Scientist: The target is the DUF4440 domain-containing protein from Rosenbergiella collisarenosi: MNRYFDEVMVAHVLIADWLSGRQSSPQVCEMLLDRFSRNFSMITTQGAVLDIARLSSFFRAQCGARQGLEIDILDMQLVADYKDGAVVTYQERQHVTGQPSTLRFSTVVFEVDNEGRLLWRHLHETASDVI

The starting antibody Fv, numbered sequentially along its heavy (HC) and light (LC) chains, is: VH: QVQLVQSGAEVKKPGSSVKVSCKASGYSINDYLMHWVRQAPGQGLEWIGYIFPALGLIEYNQKFKDKATITADESTNTAYMELSSLRSEDTAVYYCARYDFSLDYWGQGTLVTVSS VL: DIQMTQSPSTLSASVGDRVTITCSASSSQWWLHWYQQKPGKAPKLLIYTVSNLASGVPARFSGSGSGTEFTLTISSLQPDDFATYYCHQSFGGISTFGQGTKVEVK

Modelled complex:
């Protein structure tokens, strides 16, 4: 599994642990946020636009807000691979105990910084209409 | 300099409604959650709910879900809380407060008095 | 459904005293905060996430705790410290306040 696919998997383990409250220390929040570029931007399934500041505010407020959350990553594809980054697509299935699962299609743009670290540069999510 | 300035004191009759404003300066209200907290005379603090305008995310304390309506106006950088069907028990000071790890900046409070 | 119990309800102390206020929560978490409130004023953040001192708060204030028990300590009480203190938890996307502790002149 390439480093970009590994990062998609690891980041979503951290996100699920955080939102479910399985991990709750503020240092875990900092570890999660450090994976994102200072220039990070995101389009949510609702069409909201987030930058790193708003993403930070969201995570700081939402520890344990989705107790029982499980996240599955499906169908990862490497769309483009560059010296200093990549574009990956995947599906994200979310499930909270006792609730129907949801599915979203995601495109992430990764960048690699001067120290060789992998950073989330942009994320675009589209909700799947699963009827 | 972050500052939250609330609308002035209100005297209301039972059964009426009131809308309290909270104007932020020094930052955009889209960047942080805004909480509402009340304090009845001689009592402790009680959480009402919050709004995160960037996501349209609103949460209420179950006790207040049929009493309070929280909104925001990005163009004026102002959050609002409306209380409906006022009763004497709703007499309190109402605060807005910004959330960043905790409630770091508070408005000065708005006294709402409900009396005949 | 987090229950918060703060003790004592009232505490009489003199300038120079070490003051300890406790807060019990029904579940353990890091998202516990402390506020100071003086009559007619809004609450002021003192301590966030158990033990982090807020900007501009004197070093005589400290927070500690783990599990279900948390403590605010004032190492040497000053005249400016006579006030009511509240603990607050923000885990789970909701907020709960303790009932408050009034620190009064002995």
């Amino acid at each position: 599994m390439n480093r970009y696919f590994d990062e998609v998997m690891v980041a979503h383990v951290l996100i699920a642990d955080w939102l479910s409250g399985r991990q709750s220390s503020p240092q875990v929040c900092e570890m999660l946020l450090d994976r994102f570029s200072r220039n990070f931007s995101m389009i949510t399934t609702q069409g909201a636009v987030l930058d790193i500041a708003r993403l930070s505010s969201f995570f700081r407020a939402q520890c344990g807000a989705r107790q029982g959350l499980e996240i599955d990553i499906l169908d990862m594809q490497l769309v483009a691979d560059y010296k200093d980054g990549a574009v990956v697509t995947y599906q994200e299935r979310q499930h909270v105990t006792g609730q129907p699962s949801t599915l979203r299609f995601s495109t992430v743009v990764f960048e690699v910084d001067n120290e060789g670290r992998l950073l989330w540069r942009h994320l675009h999510e589209t909700a799947s209409d699963v009827i | 300099q972050v500052q939250l300035v609330q609308s002035g004191a209100e005297v209301k009759k039972p059964g009426s409604s009131v809308k309290v404003s909270c104007k932020a300066s020094g930052y955009s209200i889209n960047d942080y959650l805004m909480h509402w907290v009340r304090q009845a005379p001689g009592q402790g603090l009680e959480w009402i709910g919050y709004i995160f305008p960037a996501l349209g995310l609103i949460e209420y304390n179950q006790k207040f879900k049929d009493k309070a309506t929280i909104t925001a106006d990005e163009s004026t950088n102002t959050a609002y809380m409306e209380l409906s069907s006022l009763r004497s028990e709703d007499t309190a000071v109402y605060y807005c407060a910004r959330y960043d790890f905790s409630l770091d900046y508070w408005g000065q409070g708005t006294l709402v008095t409900v009396s005949s | 459904d987090i229950q918060m119990t703060q003790s004592p309800s009232t505490l009489s102390a003199s300038v120079g005293d070490r003051v300890t206020i406790t807060c019990s929560a029904s579940s353990s978490q890091w998202w516990l905060h402390w506020y100071q409130q003086k009559p007619g004023k809004a609450p002021k953040l003192l301590i966030y996430t158990v033990s982090n001192l807020a900007s501009g708060v004197p070093a005589r204030f400290s927070g500690s705790g783990s599990g279900t028990e948390f403590t605010l300590t004032i190492s040497s009480l000053q005249p400016d410290d006579f006030a009511t203190y509240y603990c607050h938890q923000s885990f789970g996307g909701i907020s709960t306040f303790g009932q408050g502790t009034k620190v009064e002149v002995k």

All structures and binding outcomes here are computed predictions, not measurements.

In the first step, how's binding affected by LC W30D?

Colleague: Negatively, in the prediction. The tryptophan in CDR-L1 lies against target S24, S25 and P26, whereas aspartate only grazes S25 and P26. A small charged group probably can't replace a broad ring resting on proline and its neighbouring loop.

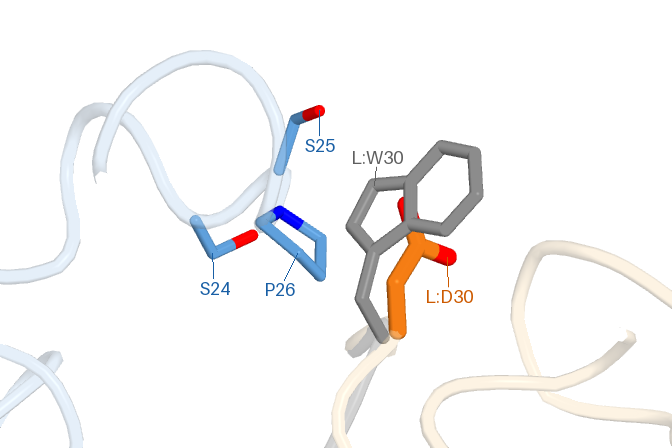
LC W30D beside target S24, S25 and P26, with the old side chain gray, the new one orange and target residues blue. The close-ups each come from a single predicted structure, whose polar contacts are dashed; the discussion ignores those that don't recur across predictions.

Scientist: Say what HC L55G does to the interaction with the target.

Colleague: It greatly loosens the predicted interaction. This CDR-H2 leucine nestles against target L50 and F58, and glycine keeps no steady contact. Removing the side chain likely leaves that hydrophobic patch uncovered.

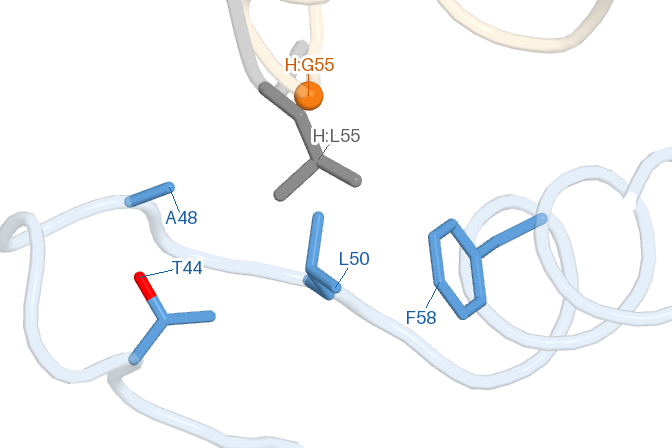
HC L55G with target T44, A48, L50 and F58.

Scientist: I'm deciding whether to order LC G92N. Does it bind better or worse than the current lead?

Colleague: Much worse; modelled binding drops sharply. The CDR-L3 glycine makes a backbone-to-backbone hydrogen bond with target C63. Asparagine keeps it and adds contact with target G64, so the contacts don't explain the loss. Perhaps the loop needs a backbone shape that glycine adopts more easily.

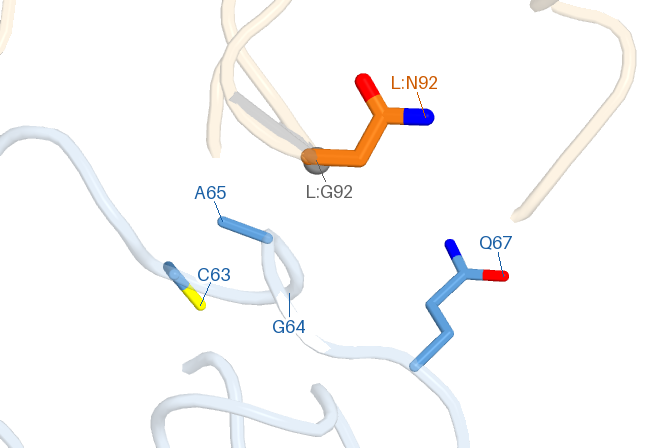
LC G92N with target C63, G64, A65 and Q67.

Scientist: Is HC F52Y worth pursuing for binding?

Colleague: No, it's predicted to bind far worse. The CDR-H2 phenylalanine rests against R54, S57 and F58 on a target helix. Tyrosine keeps F58 and hydrogen-bonds to the R54 backbone, but loses the close fit against R54 and S57. Accommodating the hydroxyl may shift the ring, costing more than the new bond returns.

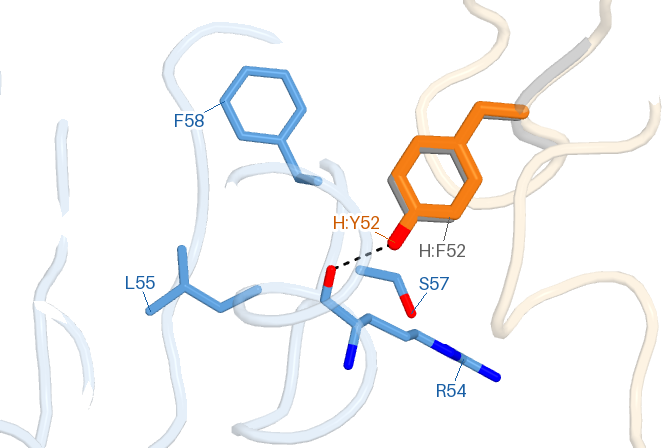
HC F52Y with target R54, S57 and F58.

Scientist: Does LC F91N make the association less stable?

Colleague: Yes, far less stable, as computed. This CDR-L3 phenylalanine covers target loop residues G21, C63 and G64. The asparagine variant can't be placed reliably, so its contacts are unknown. Losing a hydrophobic cover for those loops is a plausible cause.

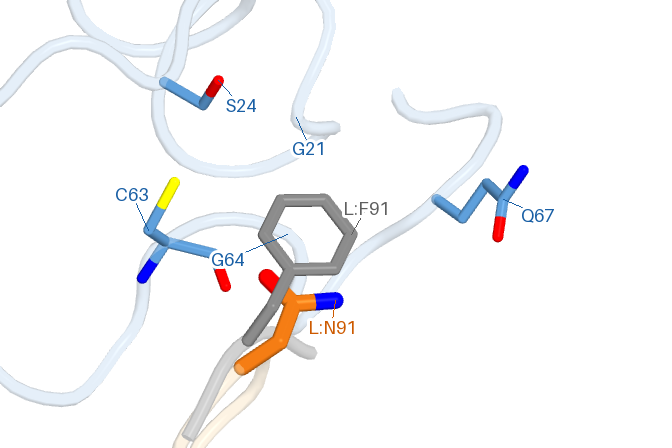
LC F91N with target G21, S24, C63 and G64.

Scientist: How's binding affected by LC F91Y, then?

Colleague: Predicted binding falls. Tyrosine meets the same target residues, G21, C63 and G64, so the contacts offer no explanation. Its polar hydroxyl may be unwelcome on this surface.

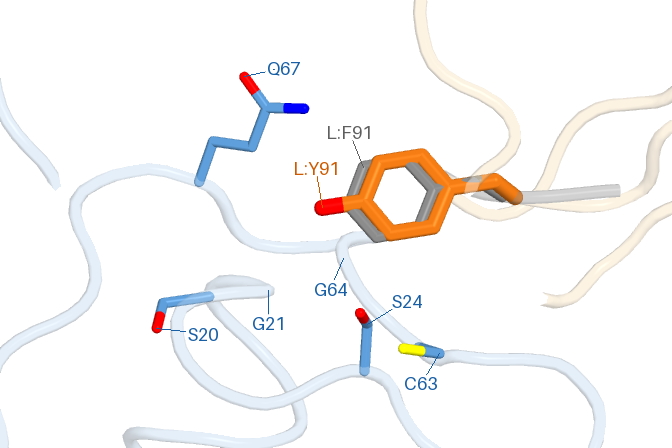
LC F91Y with target S20, G21, C63 and G64.

Scientist: Tell me what HC F101W does to the interaction.

Colleague: It tightens the modelled interaction. Phenylalanine at this CDR-H3 position leans only on target R60. Tryptophan keeps that contact and extends to target P26, C29 and E30, suggesting that its larger ring bridges neighbouring helical surfaces. This variant becomes the current lead.

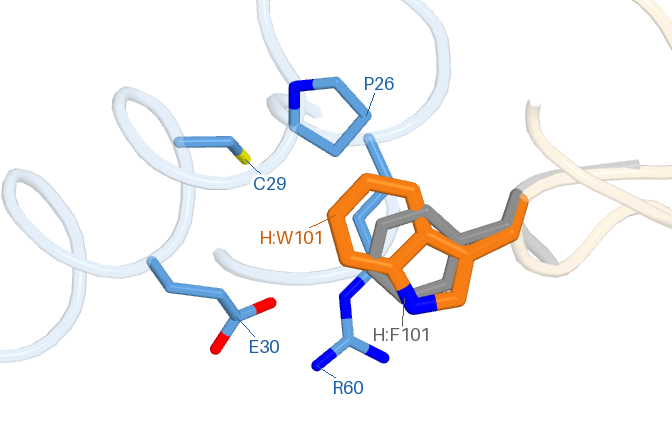
HC F101W with target P26, C29, E30 and R60.

Scientist: Suppose I order LC G93Y on top of that. Does it bind better or worse?

Colleague: Worse; binding is expected to drop. The CDR-L3 glycine brushes target A61, C63 and A65, while tyrosine only skims A65. Elsewhere, HC F52 loses target S57, and LC W31 loses its contact with target R60. The added bulk seems to disturb the interface without finding a place of its own.

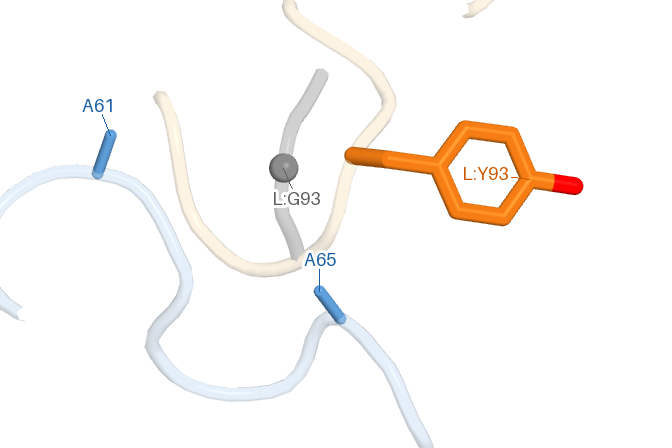
LC G93Y with target A61 and A65.

Scientist: Is the HC L33I replacement worth pursuing?

Colleague: No, its predicted binding is weaker. Both side chains contact target A61 from CDR-H1, but with isoleucine, HC F52 loses target S57. Branching closer to the backbone may nudge the surrounding residues out of position.

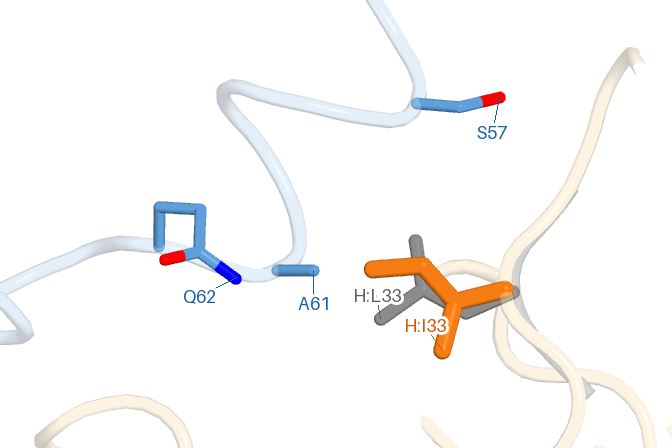
HC L33I with target S57, A61 and Q62.

Scientist: Does LC F91K destabilize the association?

Colleague: Yes, the modelled association becomes much less stable. Where phenylalanine fits against target G21, C63 and G64, lysine makes only glancing contact with G21, S24 and C63. A flexible, charged side chain is probably a poor cover for this patch.

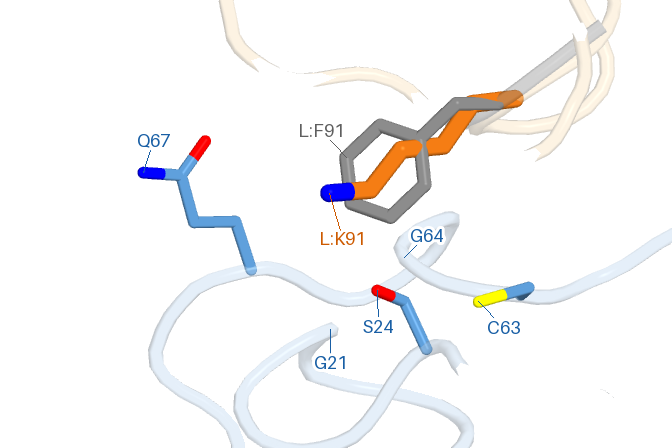
LC F91K with target G21, S24, C63 and G64.

Scientist: And how's binding affected by LC F91L?

Colleague: It isn't, really, according to the prediction. Leucine holds on to target C63 while giving up G21 and G64. Alongside the asparagine, tyrosine and lysine results, that suggests a fully nonpolar side chain against C63 matters more than an aromatic ring. The current lead keeps phenylalanine.

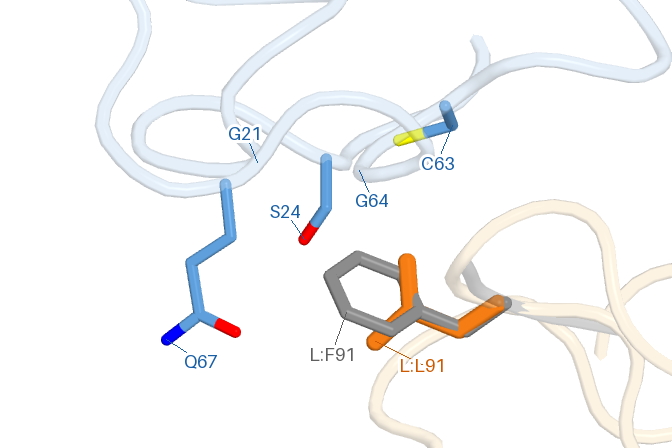
LC F91L with target G21, C63 and G64.

Scientist: Say what HC F52Y does now that HC W101 is present.

Colleague: It again loosens the predicted interaction severely. Tyrosine stays against target F58, but trades phenylalanine's fit on R54 and S57 for a hydrogen bond to the R54 backbone. HC A54 also loses target R54, and LC W31 loses target R60. The hydroxyl appears hard to accommodate in either background.

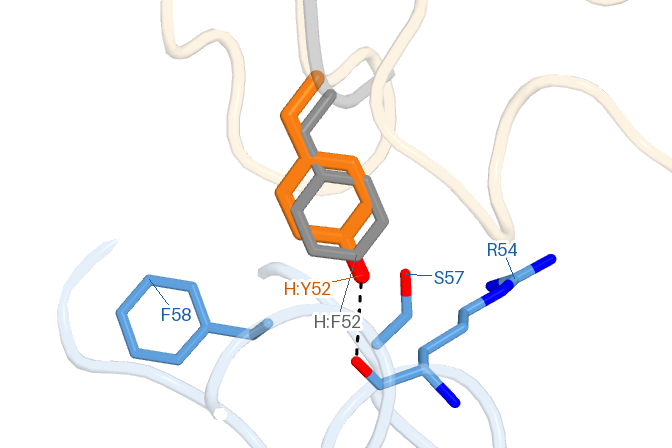
HC F52Y beside target R54, S57 and F58.

Scientist: I'm considering ordering LC G92T. Better or worse than the current lead?

Colleague: Worse; computed binding drops. Like asparagine, threonine preserves the backbone hydrogen bond to target C63 and adds contact with G64, which leaves the loss unexplained. Both replacements fit the idea that this spot needs glycine's flexibility or small size.

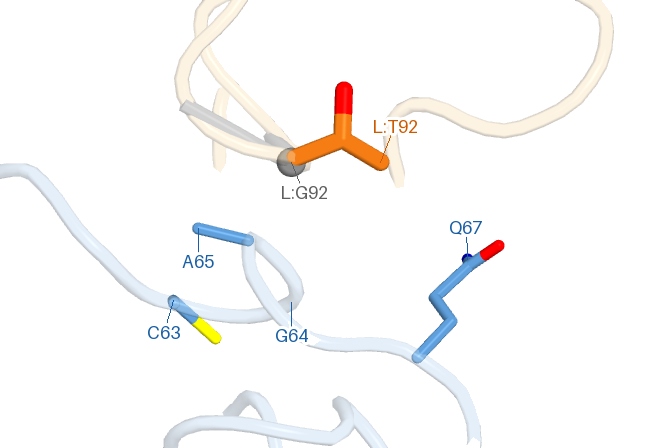
LC G92T with target C63, G64, A65 and Q67.

Scientist: Is HC F33, the L33F replacement, worth pursuing for binding?

Colleague: Yes, it's predicted to bind better. Leucine reaches only target A61, while phenylalanine spreads across S57, F58, A61 and Q62. The ring likely fills space around the end of the helix that neither leucine nor isoleucine covers. The current lead now carries HC L33F along with HC F101W.

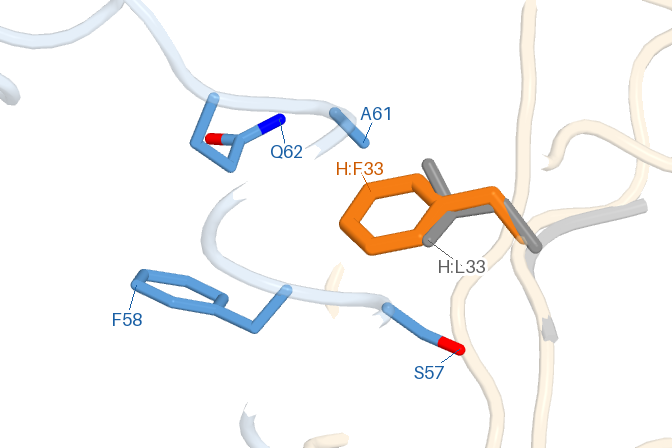
HC L33F with target S57, F58, A61 and Q62.

Scientist: Does HC W101D make the association less stable?

Colleague: No, predicted stability is about the same. In the current lead, tryptophan touches target P26, C29 and R60. Aspartate sits against R60 alone and forms a salt bridge with it. Meanwhile, LC W31 gains target P26 and loses R60, and LC Q29 loses its hydrogen bond to target S24. Charge pairing may offset the lost ring surface. Tryptophan stays after this step.

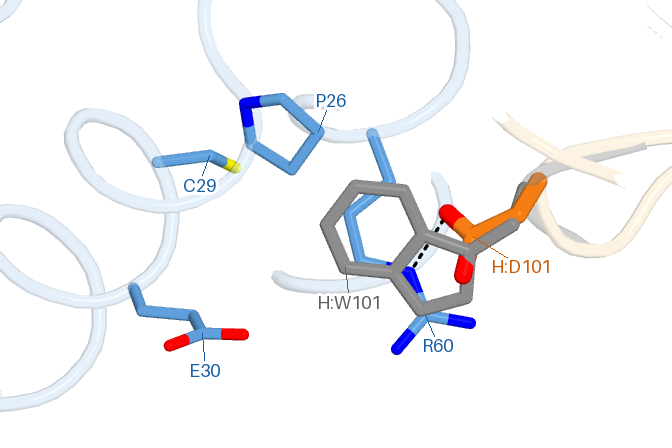
HC W101D with target P26, C29, E30 and R60.

Scientist: How's binding affected by HC Y32F?

Colleague: Hardly at all, as modelled. Either ring at this CDR-H1 position only grazes target S57, so the hydroxyl probably contributes little to the interface. The current lead keeps tyrosine.

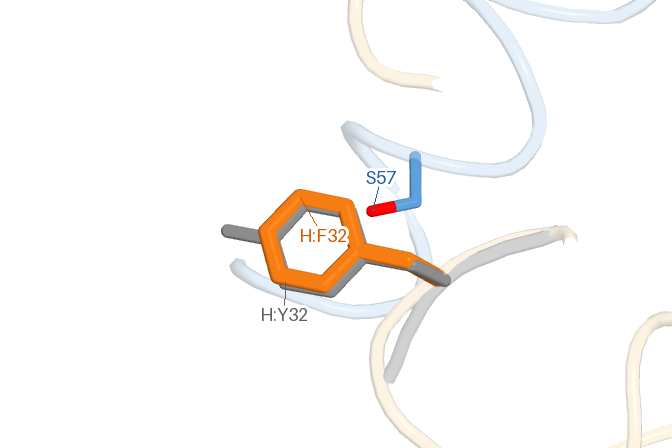
HC Y32F with target S57.

Scientist: What does LC Q29E do to the interaction?

Colleague: Nothing notable; the predicted interaction holds. The CDR-L1 glutamine hydrogen-bonds to target S24, while glutamate has no lasting contact. That bond seems dispensable, perhaps because water can satisfy the serine equally well. The replacement isn't carried forward.

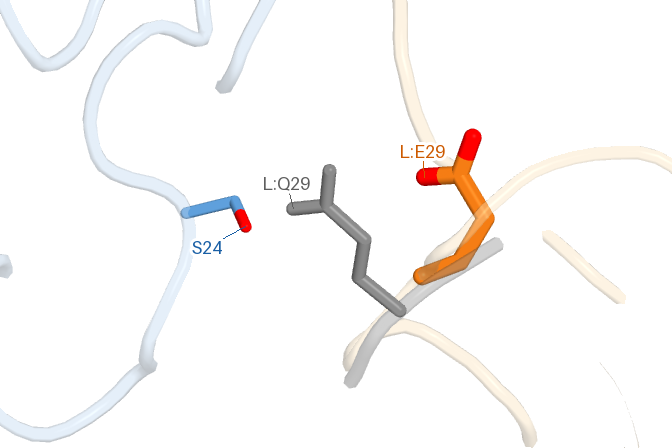
LC Q29E with target S24.

Scientist: Which design comes out best across these steps?

Colleague: The one with HC F101W and HC L33F. It's predicted to bind better than the start, with a confidently modelled interface. Its sequence is: VH: QVQLVQSGAEVKKPGSSVKVSCKASGYSINDYFMHWVRQAPGQGLEWIGYIFPALGLIEYNQKFKDKATITADESTNTAYMELSSLRSEDTAVYYCARYDWSLDYWGQGTLVTVSS VL: DIQMTQSPSTLSASVGDRVTITCSASSSQWWLHWYQQKPGKAPKLLIYTVSNLASGVPARFSGSGSGTEFTLTISSLQPDDFATYYCHQSFGGISTFGQGTKVEVK

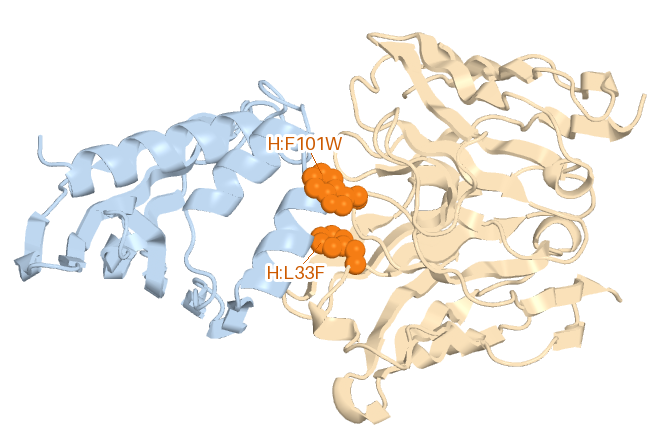
The whole final complex, with the target pale blue, the binder pale orange, and HC L33F and HC F101W as orange spheres.

Scientist: So what does this target want from a binder?

Colleague: The predictions favor broad nonpolar cover along the target stretch from R54 to Q62. That means phenylalanine at HC 33 and HC 52, with HC L55 covering target L50 and F58. Polar contacts accompany them: HC D31 pairs with target R54, HC D100 pairs with target R60, and HC Y50 hydrogen-bonds to target Q62, though no step tests those. At HC 101, tryptophan reaching from target R60 to P26 and C29 is favored over phenylalanine, and an aspartate paired with R60 does about as well as tryptophan.

On the light chain, they favor LC W30 against target S24 to P26, a nonpolar phenylalanine or leucine at LC 91 against target C63, and glycine at LC 92 and LC 93. LC W31 also lies against target W18, R60 and C63, but is never varied. HC 32 and LC 29 tolerate the conservative replacements tried.

The predictions argue against stripping the large side chains from HC 55 or LC 30, putting isoleucine at HC 33, adding a hydroxyl at HC 52, placing polar or charged groups at LC 91, or enlarging those CDR-L3 glycines. An added hydrogen bond or contact doesn't by itself mean better predicted binding; the gains here come from larger rings that keep their existing partners and reach further across the target.